Nanobody substitutions against a Thermoflavifilum RNA methyltransferase

A glutamate lay among leucine, isoleucine and tyrosine side chains in a helical region of the target, ribosomal RNA large subunit methyltransferase H from Thermoflavifilum. The binder was a nanobody of 118 residues. All structures here were computed, and every verdict on binding came from a prediction about the interface, not a measurement.

Target sequence: MRIVIWAIAKKTAPGLEEAISEYEERLNRFIPMHTELIPPAQPTTDFQAARRIEADRVLQRLREKDYLVLLDEHGKAFSTSEWAAWMTERQMENISRLIFLIGGAYGVDKQLKQKARLMISLSRLTFPHQLARLILTEQLYRVFTILHHQPYHHES

Starting nanobody: QVQLQESGGGLVQAGGSLRLSCAASGTDLRFFIVGWYRQAPGKERELVAGILSGGATFYADSVKSRFTISRDNAKNTVYLQMNSLKPEDTAVYYCAALDFEGGGAEYWGQGTQVTVSS

This is the structural model for those sequences.
């Protein structure tokens, strides 16, 4: 199983590249992972059309044995321990790619919500969309430190 | 109880500096994402700067290079150093902490007023 982060964005948010790369490097020591930027729709006032274009680009990239997780503020909020238990279950399944999708500025089309196996929330605080990739990468690293009994995570 | 207490606000002339502090009790901020937010009259609250539990930092474009967030774990305190202040930085500044381990529970301070005069 590999972890893949899909972000609908033209570029990595300014000032975050080094921090994201550090956590990606650390996470790769536990499990193969990479991030792919998926082009957003061009600027438009027709938000439904933009969401559909972006959904089509995601659907074209999906394969058999992919497990799609959507990041959505209305998704399930996991504690770090719940994430660790959930990740253990996914590693025992016949999954080729575990995919975390960070949607674009227009939101996520219904087609993707129907295709997703899980919707999760990282935070109920208002954060800029660009920060989601950094938070997700750090939280995934934190989960794997727990799975491998490393000192990064402290039990509460 | 988790409690956050802001300090360091006040009146300052444009081009001046202030340092805000957010001291925590009832928890260890090492395990939290901590953010500084601000709200000007008639505007929505916005994230100004954030620091993740691992030490990575984030800044809004409007304050980048002028503001610096930092954390002193020994004092259980998060700081916002604000340099080259502008009148548009006038707002109530809030410290907030997000507990990912607790399923995304959030805690807020009471706020501190920052006023930048021309």
């Amino acid at each position: 199983m590999r972890i893949v982060i899909w972000a609908i964005a033209k570029k990595t948010a300014p000032g975050l590249e080094e921090a994201i790369s550090e956590y990606e490097e650390r996470l790769n020591r536990f499990i193969p992972m990479h991030t792919e930027l998926i082009p957003p729709a061009q600027p438009t006032t027709d938000f439904q059309a933009a969401r559909r274009i972006e959904a089509d680009r995601v659907l074209q990239r999906l394969r058999e044995k992919d497990y799609l997780v959507l990041l959505d503020e209305h998704g399930k909020a996991f504690s770090t321990s719940e994430w660790a238990a959930w990740m253990t279950e996914r590693q025992m399944e016949n999954i080729s790619r575990l995919i975390f999708l960070i949607g674009g500025a227009y939101g996520v089309d219904k087609q993707l919500k129907q295709k997703a196996r899980l919707m999760i929330s990282l935070s109920r605080l208002t954060f800029p969309h660009q920060l989601a990739r950094l938070i997700l990468t750090e939280q995934l690293y934190r989960v794997f430190t727990i799975l491998h009994h490393q000192p990064y995570h402290h039990e509460s | 109880q988790v409690q956050l207490q802001e300090s360091g606000g006040g009146l300052v002339q444009a081009g001046g500096s202030l340092r805000l502090s957010c001291a925590a009790s009832g928890t260890d901020l090492r395990f939290f994402i901590v953010g500084w937010y601000r709200q000007a009259p008639g505007k929505e609250r916005e994230l100004v700067a954030g620091i993740l539990s691992g030490g990575a930092t984030f800044y809004a474009d409007s304050v980048k290079s002028r503001f610096t967030i930092s954390r002193d774990n020994a004092k259980n305190t998060v700081y916002l150093q604000m340099n080259s202040l502008k009148p548009e930085d006038t707002a109530v500044y809030y410290c907030a902490a997000l507990d990912f381990e607790g399923g995304g529970a959030e805690y807020w301070g009471q706020g501190t007023q920052v006023t930048v005069s021309s």

Numbering runs sequentially along each chain, without an antibody numbering scheme. Each mutant was compared with the parent sequence, meaning the best design up to that point. The starting nanobody could not be placed on the target with any certainty.

1. The CDR3 substitutions E101D and E106K gave a poorer predicted binder. One shortened an acidic side chain and the other reversed a charge, but neither mutant nor parent sequence had a reliable position on the target, so no contact could explain the result.

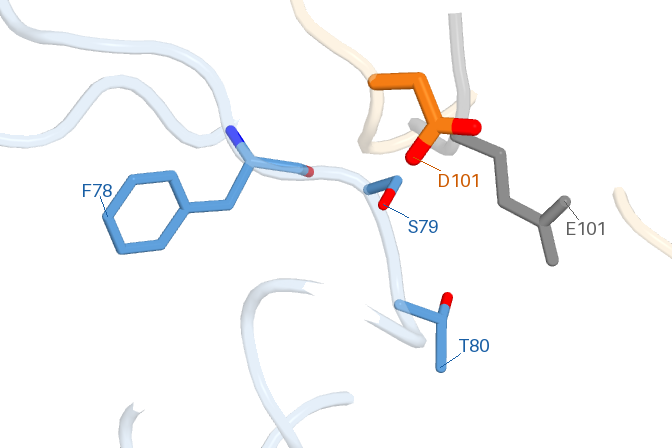
E101D near target Phe78, Ser79 and Thr80, with the old binder laid onto the new pose; in close-ups the old side chain is gray, the new one orange and target residues blue. In every panel, a dashed line is a polar contact in that particular model; the text goes by what most predictions agree on, which may be fewer bonds.

2. S53I in CDR2 with F100Y in CDR3 ranked lower. The pair replaced a small polar side chain with a branched hydrocarbon and added a hydroxyl to an aromatic ring. The binding mode remained uncertain, and the two effects could not be separated.

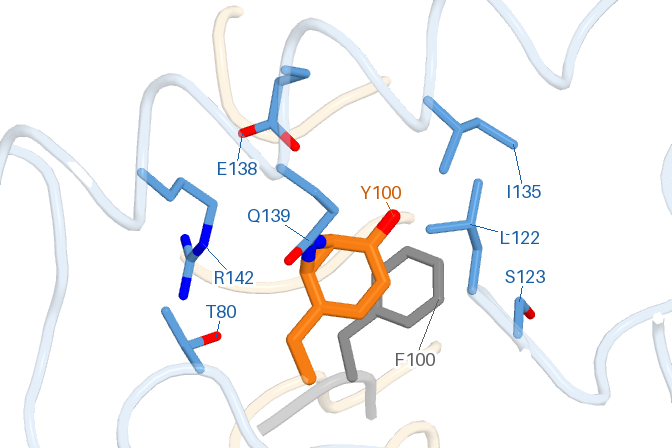
F100Y with target residues including Thr80, Leu122, Ile135 and Gln139.

3. The calculation disfavored I33T in CDR1 combined with F58I in CDR2. Both substitutions reduced hydrophobic bulk, although without a dependable model of the complex that loss could not be tied to any part of the target.

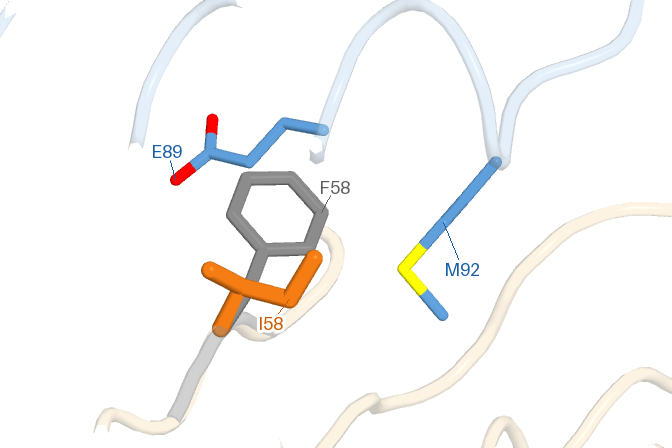
F58I near target Glu89 and Met92, with the old binder laid onto the new pose.

4. F31V in CDR1, together with L98H and E101D in CDR3, was expected to hurt binding. The mutant gave up a ring, exchanged a leucine for a polar imidazole and shortened an acid. Its placement was too doubtful to interpret.

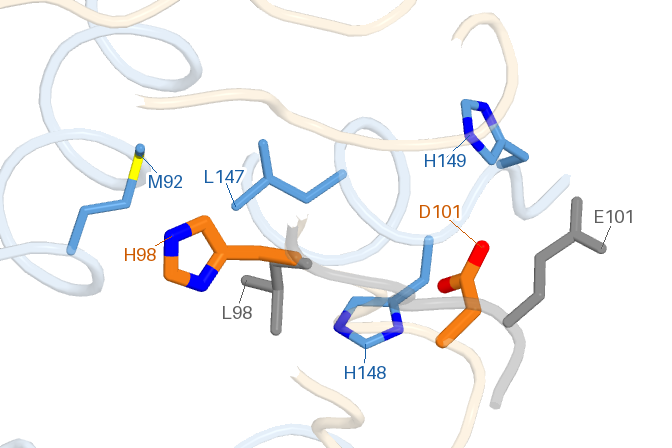
E101D and L98H near target Met92, Leu147, His148 and His149, with the old binder laid onto the new pose.

5. On its own, E101Q was expected to reduce affinity. Glutamine kept the length of the CDR3 glutamate while removing its charge, which hinted that the carboxylate was useful. No trustworthy contacts were available to show why.

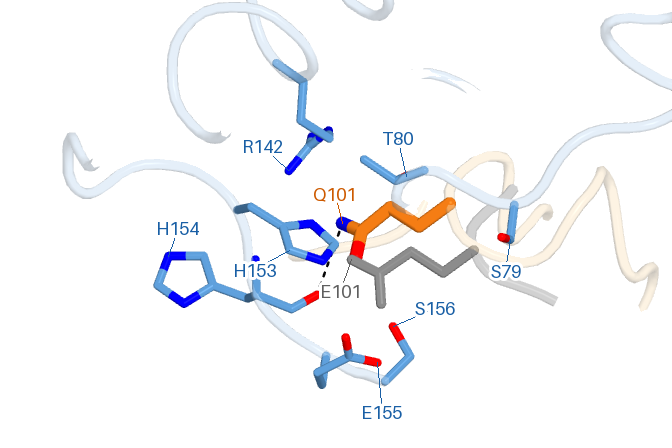
E101Q with target residues including Ser79, Thr80, Arg142 and His154.

6. A mutant carrying F100S and E106K ranked below the parent sequence. CDR3 lost an aromatic ring and traded an acid for a base, and the nanobody still had no convincing orientation on the target.

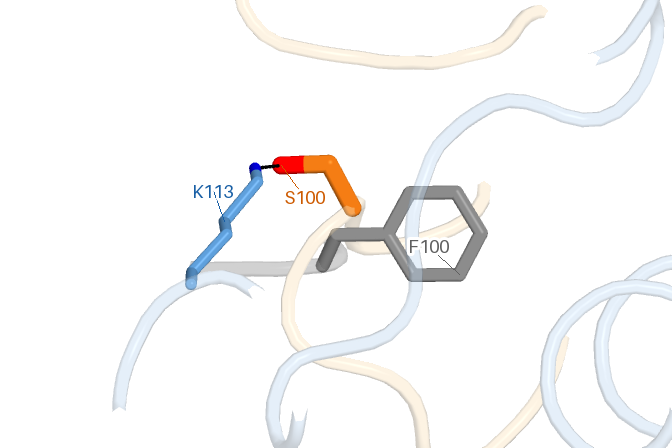
F100S near target Lys113, with the old binder laid onto the new pose.

7. L52H in CDR2 with L98E and F100L in CDR3 made a poorer predicted binder. Two leucines became polar or charged and a phenylalanine became aliphatic. The complex was again unresolved, so the starting sequence remained the parent.

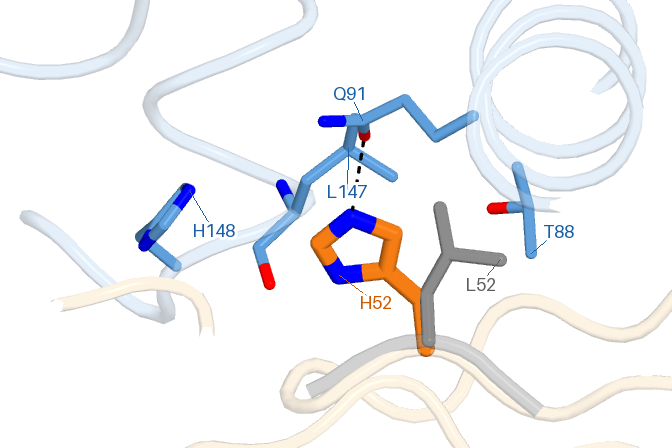
L52H near target Thr88, Gln91, Leu147 and His148, with the old binder laid onto the new pose.

8. F58Y alone was disfavored by the calculation. The only addition was a hydroxyl on the CDR2 ring. Such a group can be costly to bury without a partner, but the model was too uncertain to say whether that applied.

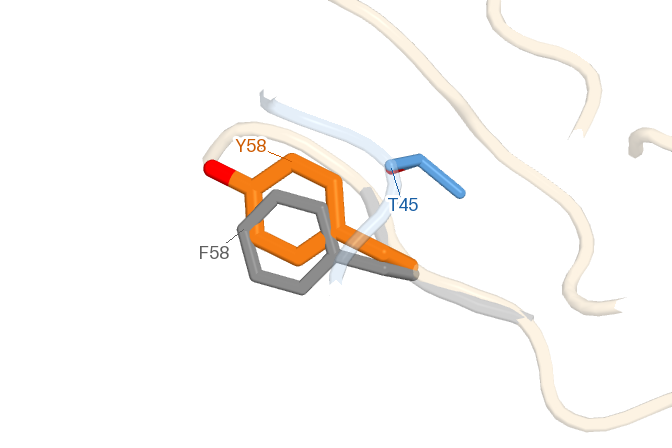
F58Y near target Thr45, with the old binder laid onto the new pose.

9. G103A in CDR3 was a better predicted binder and became the parent sequence. The nanobody now took up a credible position, with its Ala103 resting against Ala77 in a target loop. The added methyl group offered a small nonpolar contact, and replacing glycine may also have restrained a flexible stretch of CDR3.

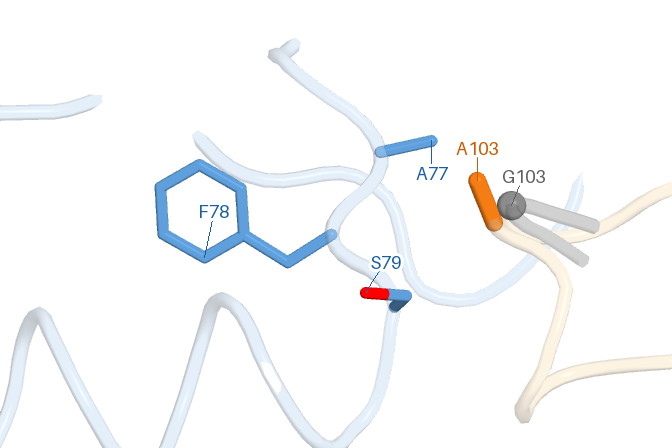
G103A with target Ala77, Phe78 and Ser79.

10. F32N in CDR1 with T57R in CDR2 ranked higher, and both were carried forward. Binder position 32 made no consistent contact before or after. Thr57 of the binder had grazed target Leu16, whereas the arginine found no stable partner. Elsewhere, binder Glu106 gained a hydrogen bond to the backbone of target Leu125. The substituted residues' own contacts did not explain the gain, which may have been indirect.

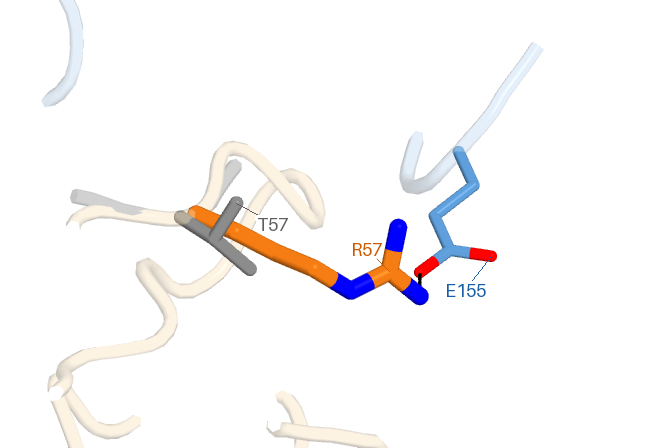
T57R with target Glu155.

11. L52F in CDR2 with A103S in CDR3 was expected to reduce affinity sharply. In the parent sequence, binder Leu52 had nestled against the target's helical residues Leu134, Ile135 and Glu138, while binder Ala103 lay against target Ala77 and Ser79. The mutant could no longer be placed reliably. A rigid ring may have crowded the helix, or a hydroxyl may have suited the loop contact less well than a plain methyl.

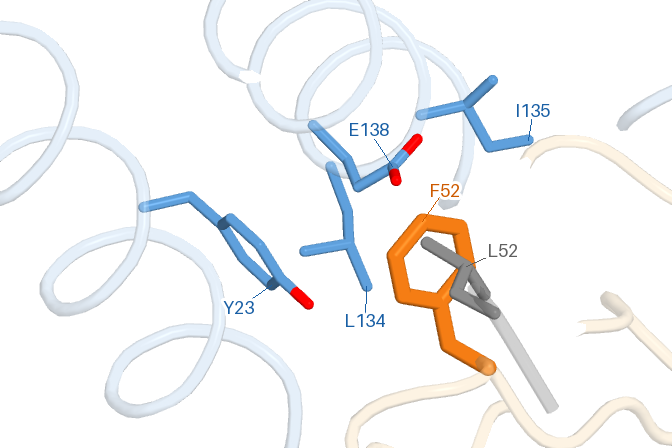
L52F with target Tyr23, Leu134, Ile135 and Glu138.

12. The combination of I33V, L52F and G104L ranked far lower. Binder Ile33 had touched target Ile135, sharing that residue with binder Leu52, while Gly104 in CDR3 had no persistent contact. The defined binding mode disappeared again. L52F was common to this mutant and the previous one, which cast suspicion on it, but it was never tested alone.

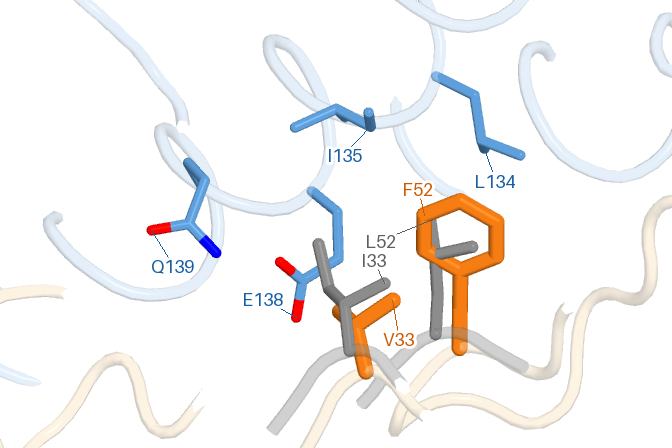
L52F and I33V with target Leu134, Ile135, Glu138 and Gln139.

13. Three CDR3 substitutions, A96L, F100Y and G102R, were together favored by the calculation and entered the parent sequence. Binder Ala96 had only brushed target Leu125, and the longer leucine made a proper hydrophobic contact with it. Binder Tyr100 kept the phenylalanine's main-chain hydrogen bond with target Thr80 and its packing against Leu122 and Gln139, while its hydroxyl added a bond to the Leu122 backbone. Position 102 of the binder stayed without a regular partner.

The gain came despite the loss of binder hydrogen bonds from Ser53 to target Glu138 and from Glu106 to target Leu125, and of the contact between binder Ala103 and target Ser79. The leucine and tyrosine were plausible contributors, but neither was isolated. F100Y had also appeared in the lower-ranked second mutant, so it did not guarantee a benefit.

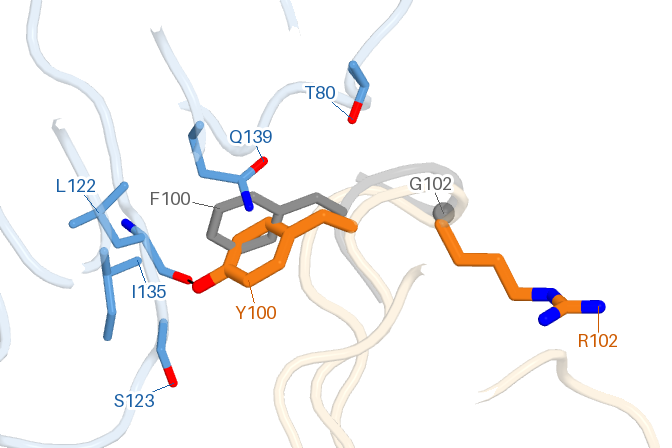
F100Y and G102R with target Thr80, Leu122, Ser123, Ile135 and Gln139.

14. I33G by itself produced a much poorer predicted binder. Removing this CDR1 side chain abolished its contact with target Ile135, and binder Tyr100 lost both its packing and its hydrogen bond at target Leu122. New contacts from binder Leu98 to target Ser123 and from binder Glu106 to the backbone of target Arg124 did not compensate. The isoleucine probably both covered a hydrophobic spot on the helix and helped hold CDR3 in position.

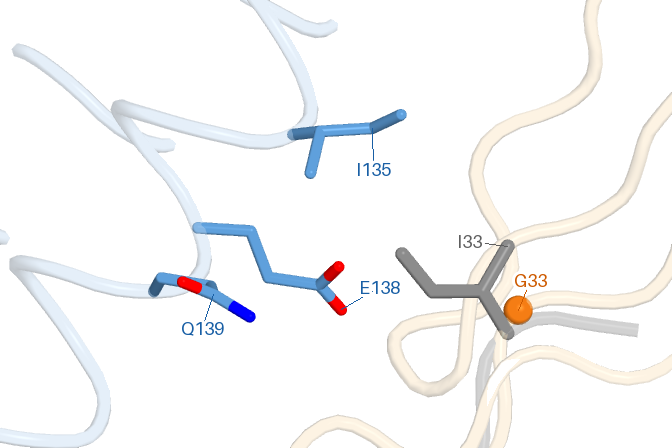
I33G with target Ile135, Glu138 and Gln139.

15. R30Y in CDR1 with Y100H in CDR3 was strongly disfavored. Binder Arg30 had only skimmed target Arg142 and His154, and the tyrosine settled against His154. Binder His100, however, retained only the contact with target Gln139, losing the hydrogen bonds to Thr80 and Leu122 and the packing against Leu122. The binder's Gly54 also lost its backbone bond to target Glu138, and its Leu96 came away from target Leu125. The smaller, more polar ring was the likelier cause, although the two substitutions were not separated.

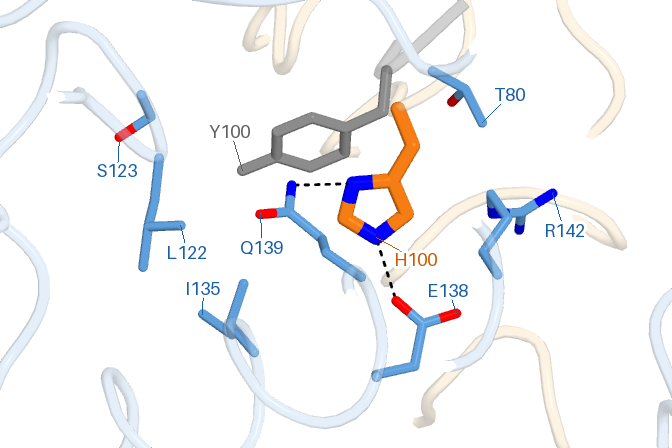
Y100H with target residues including Thr80, Leu122, Ile135 and Gln139.

16. G54L in CDR2 with G104A in CDR3 was expected to enhance affinity, and this mutant became the parent sequence. Binder Gly54 had offered only backbone hydrogen bonds, to target Tyr23 and Glu138. Leucine kept the bond to Glu138, gave up the one to Tyr23, and fitted its side chain among target Tyr23, Arg26, Glu138, Tyr141 and Tyr152. Aromatic rings and the aliphatic stems of charged residues make good surroundings for a leucine.

Binder Ala104 made only glancing contact with target Phe78 and Leu122, where glycine had made no lasting one. Elsewhere in the binder, Ser53 regained its backbone bond to target Glu138, Leu98 met target Ser123, and Tyr100 added a backbone bond to target Thr80. Filling the tyrosine-lined pocket seemed the main benefit, though the alanine may have contributed.

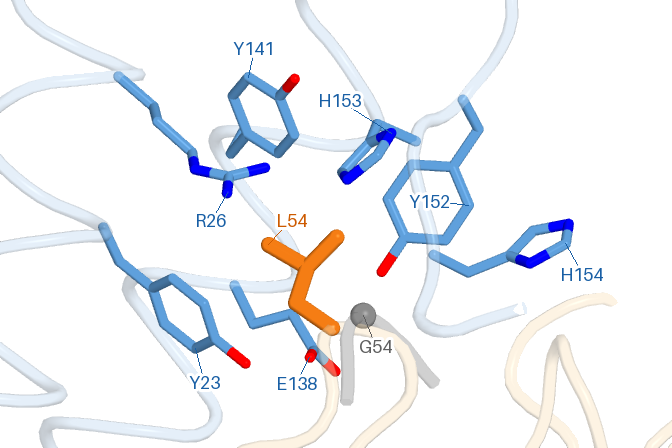
G54L with target residues including Tyr23, Arg26, Glu138, Tyr141 and Tyr152.

17. L98K alone was expected to hurt binding badly. The CDR3 leucine had lain against target Ser123 and Phe127. Lysine stayed against Ser123 and even hydrogen-bonded to it, but lost the phenylalanine contact, and binder Phe58 parted from target Leu16. The new bond apparently could not repay the cost of putting a charge where hydrocarbon had covered an aromatic ring.

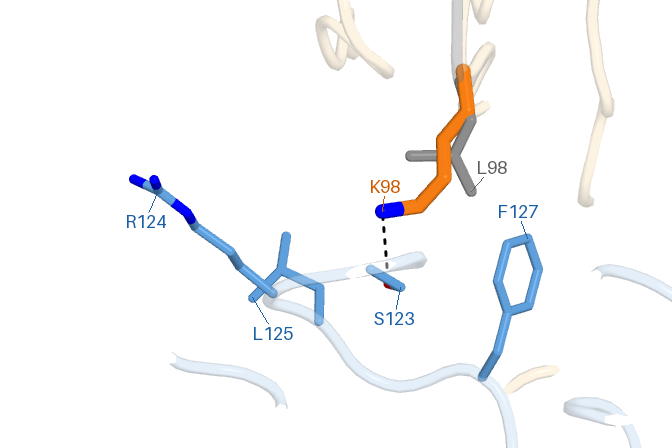
L98K with target Ser123, Arg124, Leu125 and Phe127.

18. I33N in CDR1 with S53N in CDR2 ranked far below the parent sequence. Binder Ile33 had covered target Ile135. Binder Ser53 had sat against target Tyr152 and used its backbone to hydrogen-bond with Glu138 and with the main chain of Glu155. The mutant had no dependable binding mode. A polar amide beside Ile135 was a plausible liability given the I33G result, but the larger residue at position 53 may also have interfered.

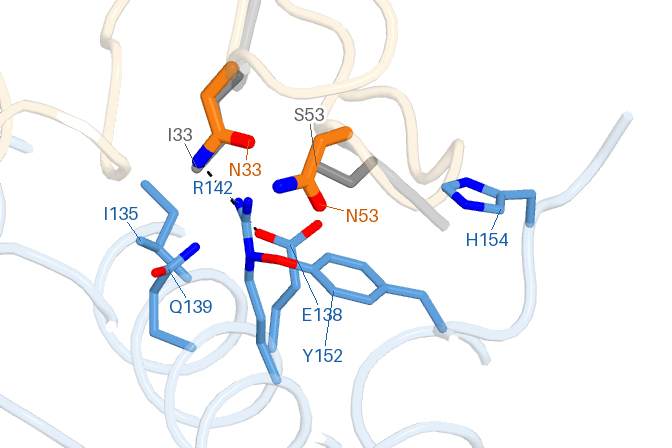
S53N and I33N with target residues including Ile135, Glu138, Tyr152 and His154.

The best design overall was the sixteenth mutant, carrying F32N, G54L, T57R, A96L, F100Y, G102R, G103A and G104A. It ranked far higher than the starting nanobody, although its predicted interface was only moderately confident.

Final nanobody: QVQLQESGGGLVQAGGSLRLSCAASGTDLRFNIVGWYRQAPGKERELVAGILSLGARFYADSVKSRFTISRDNAKNTVYLQMNSLKPEDTAVYYCLALDYERAAAEYWGQGTQVTVSS

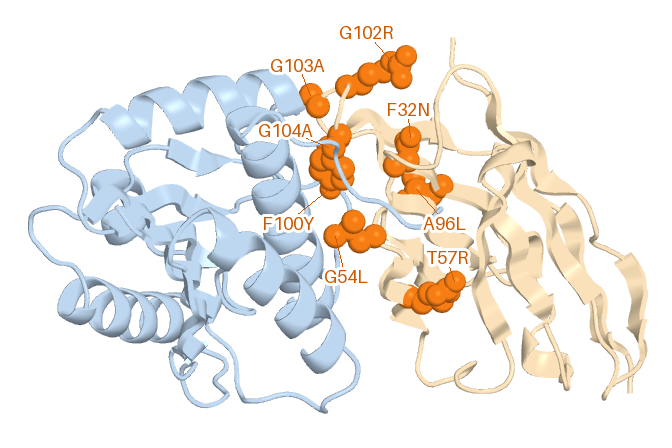
The whole final complex, with the target pale blue, the binder pale orange and side chains that differ from the start as orange spheres.

Against this target, the predictions favored hydrophobic coverage of the helical face around Glu138, with the glutamate itself met by the backbone of binder positions 53 and 54. The preferred binder residues there were Ile33 against target Ile135, Leu52 against target Leu134 and Ile135, a small Ser53, and Leu54 in the pocket bordered by target Tyr23, Tyr141 and Tyr152. Binder Phe58 covered target Leu16, Pro128 and Leu131, and binder Phe31 lay against target Arg142, Tyr152 and His154.

Along the target loops, the calculation favored nonpolar binder residues: Leu96 against target Leu125, Leu98 against target Phe127, and Ala103 against target Ala77 and Phe78. It favored a large aromatic at binder position 100, where tyrosine linked the target's Thr80 and Leu122. Binder Glu101 formed a modelled salt bridge with target Arg142, consistent with the cost of E101Q. The binder's framework contributed too, with Arg71 and Asn73 bonding to the backbone of target Glu155 and Trp108 resting on target Leu125.

The predictions argued most clearly against removing the side chain at binder position 33 or placing lysine at 98, and also against neutralizing 101 or adding a hydroxyl at 58. Phenylalanine at 52, histidine at 100 and larger residues at 53 looked unfavorable as well, though that evidence came only from combined substitutions.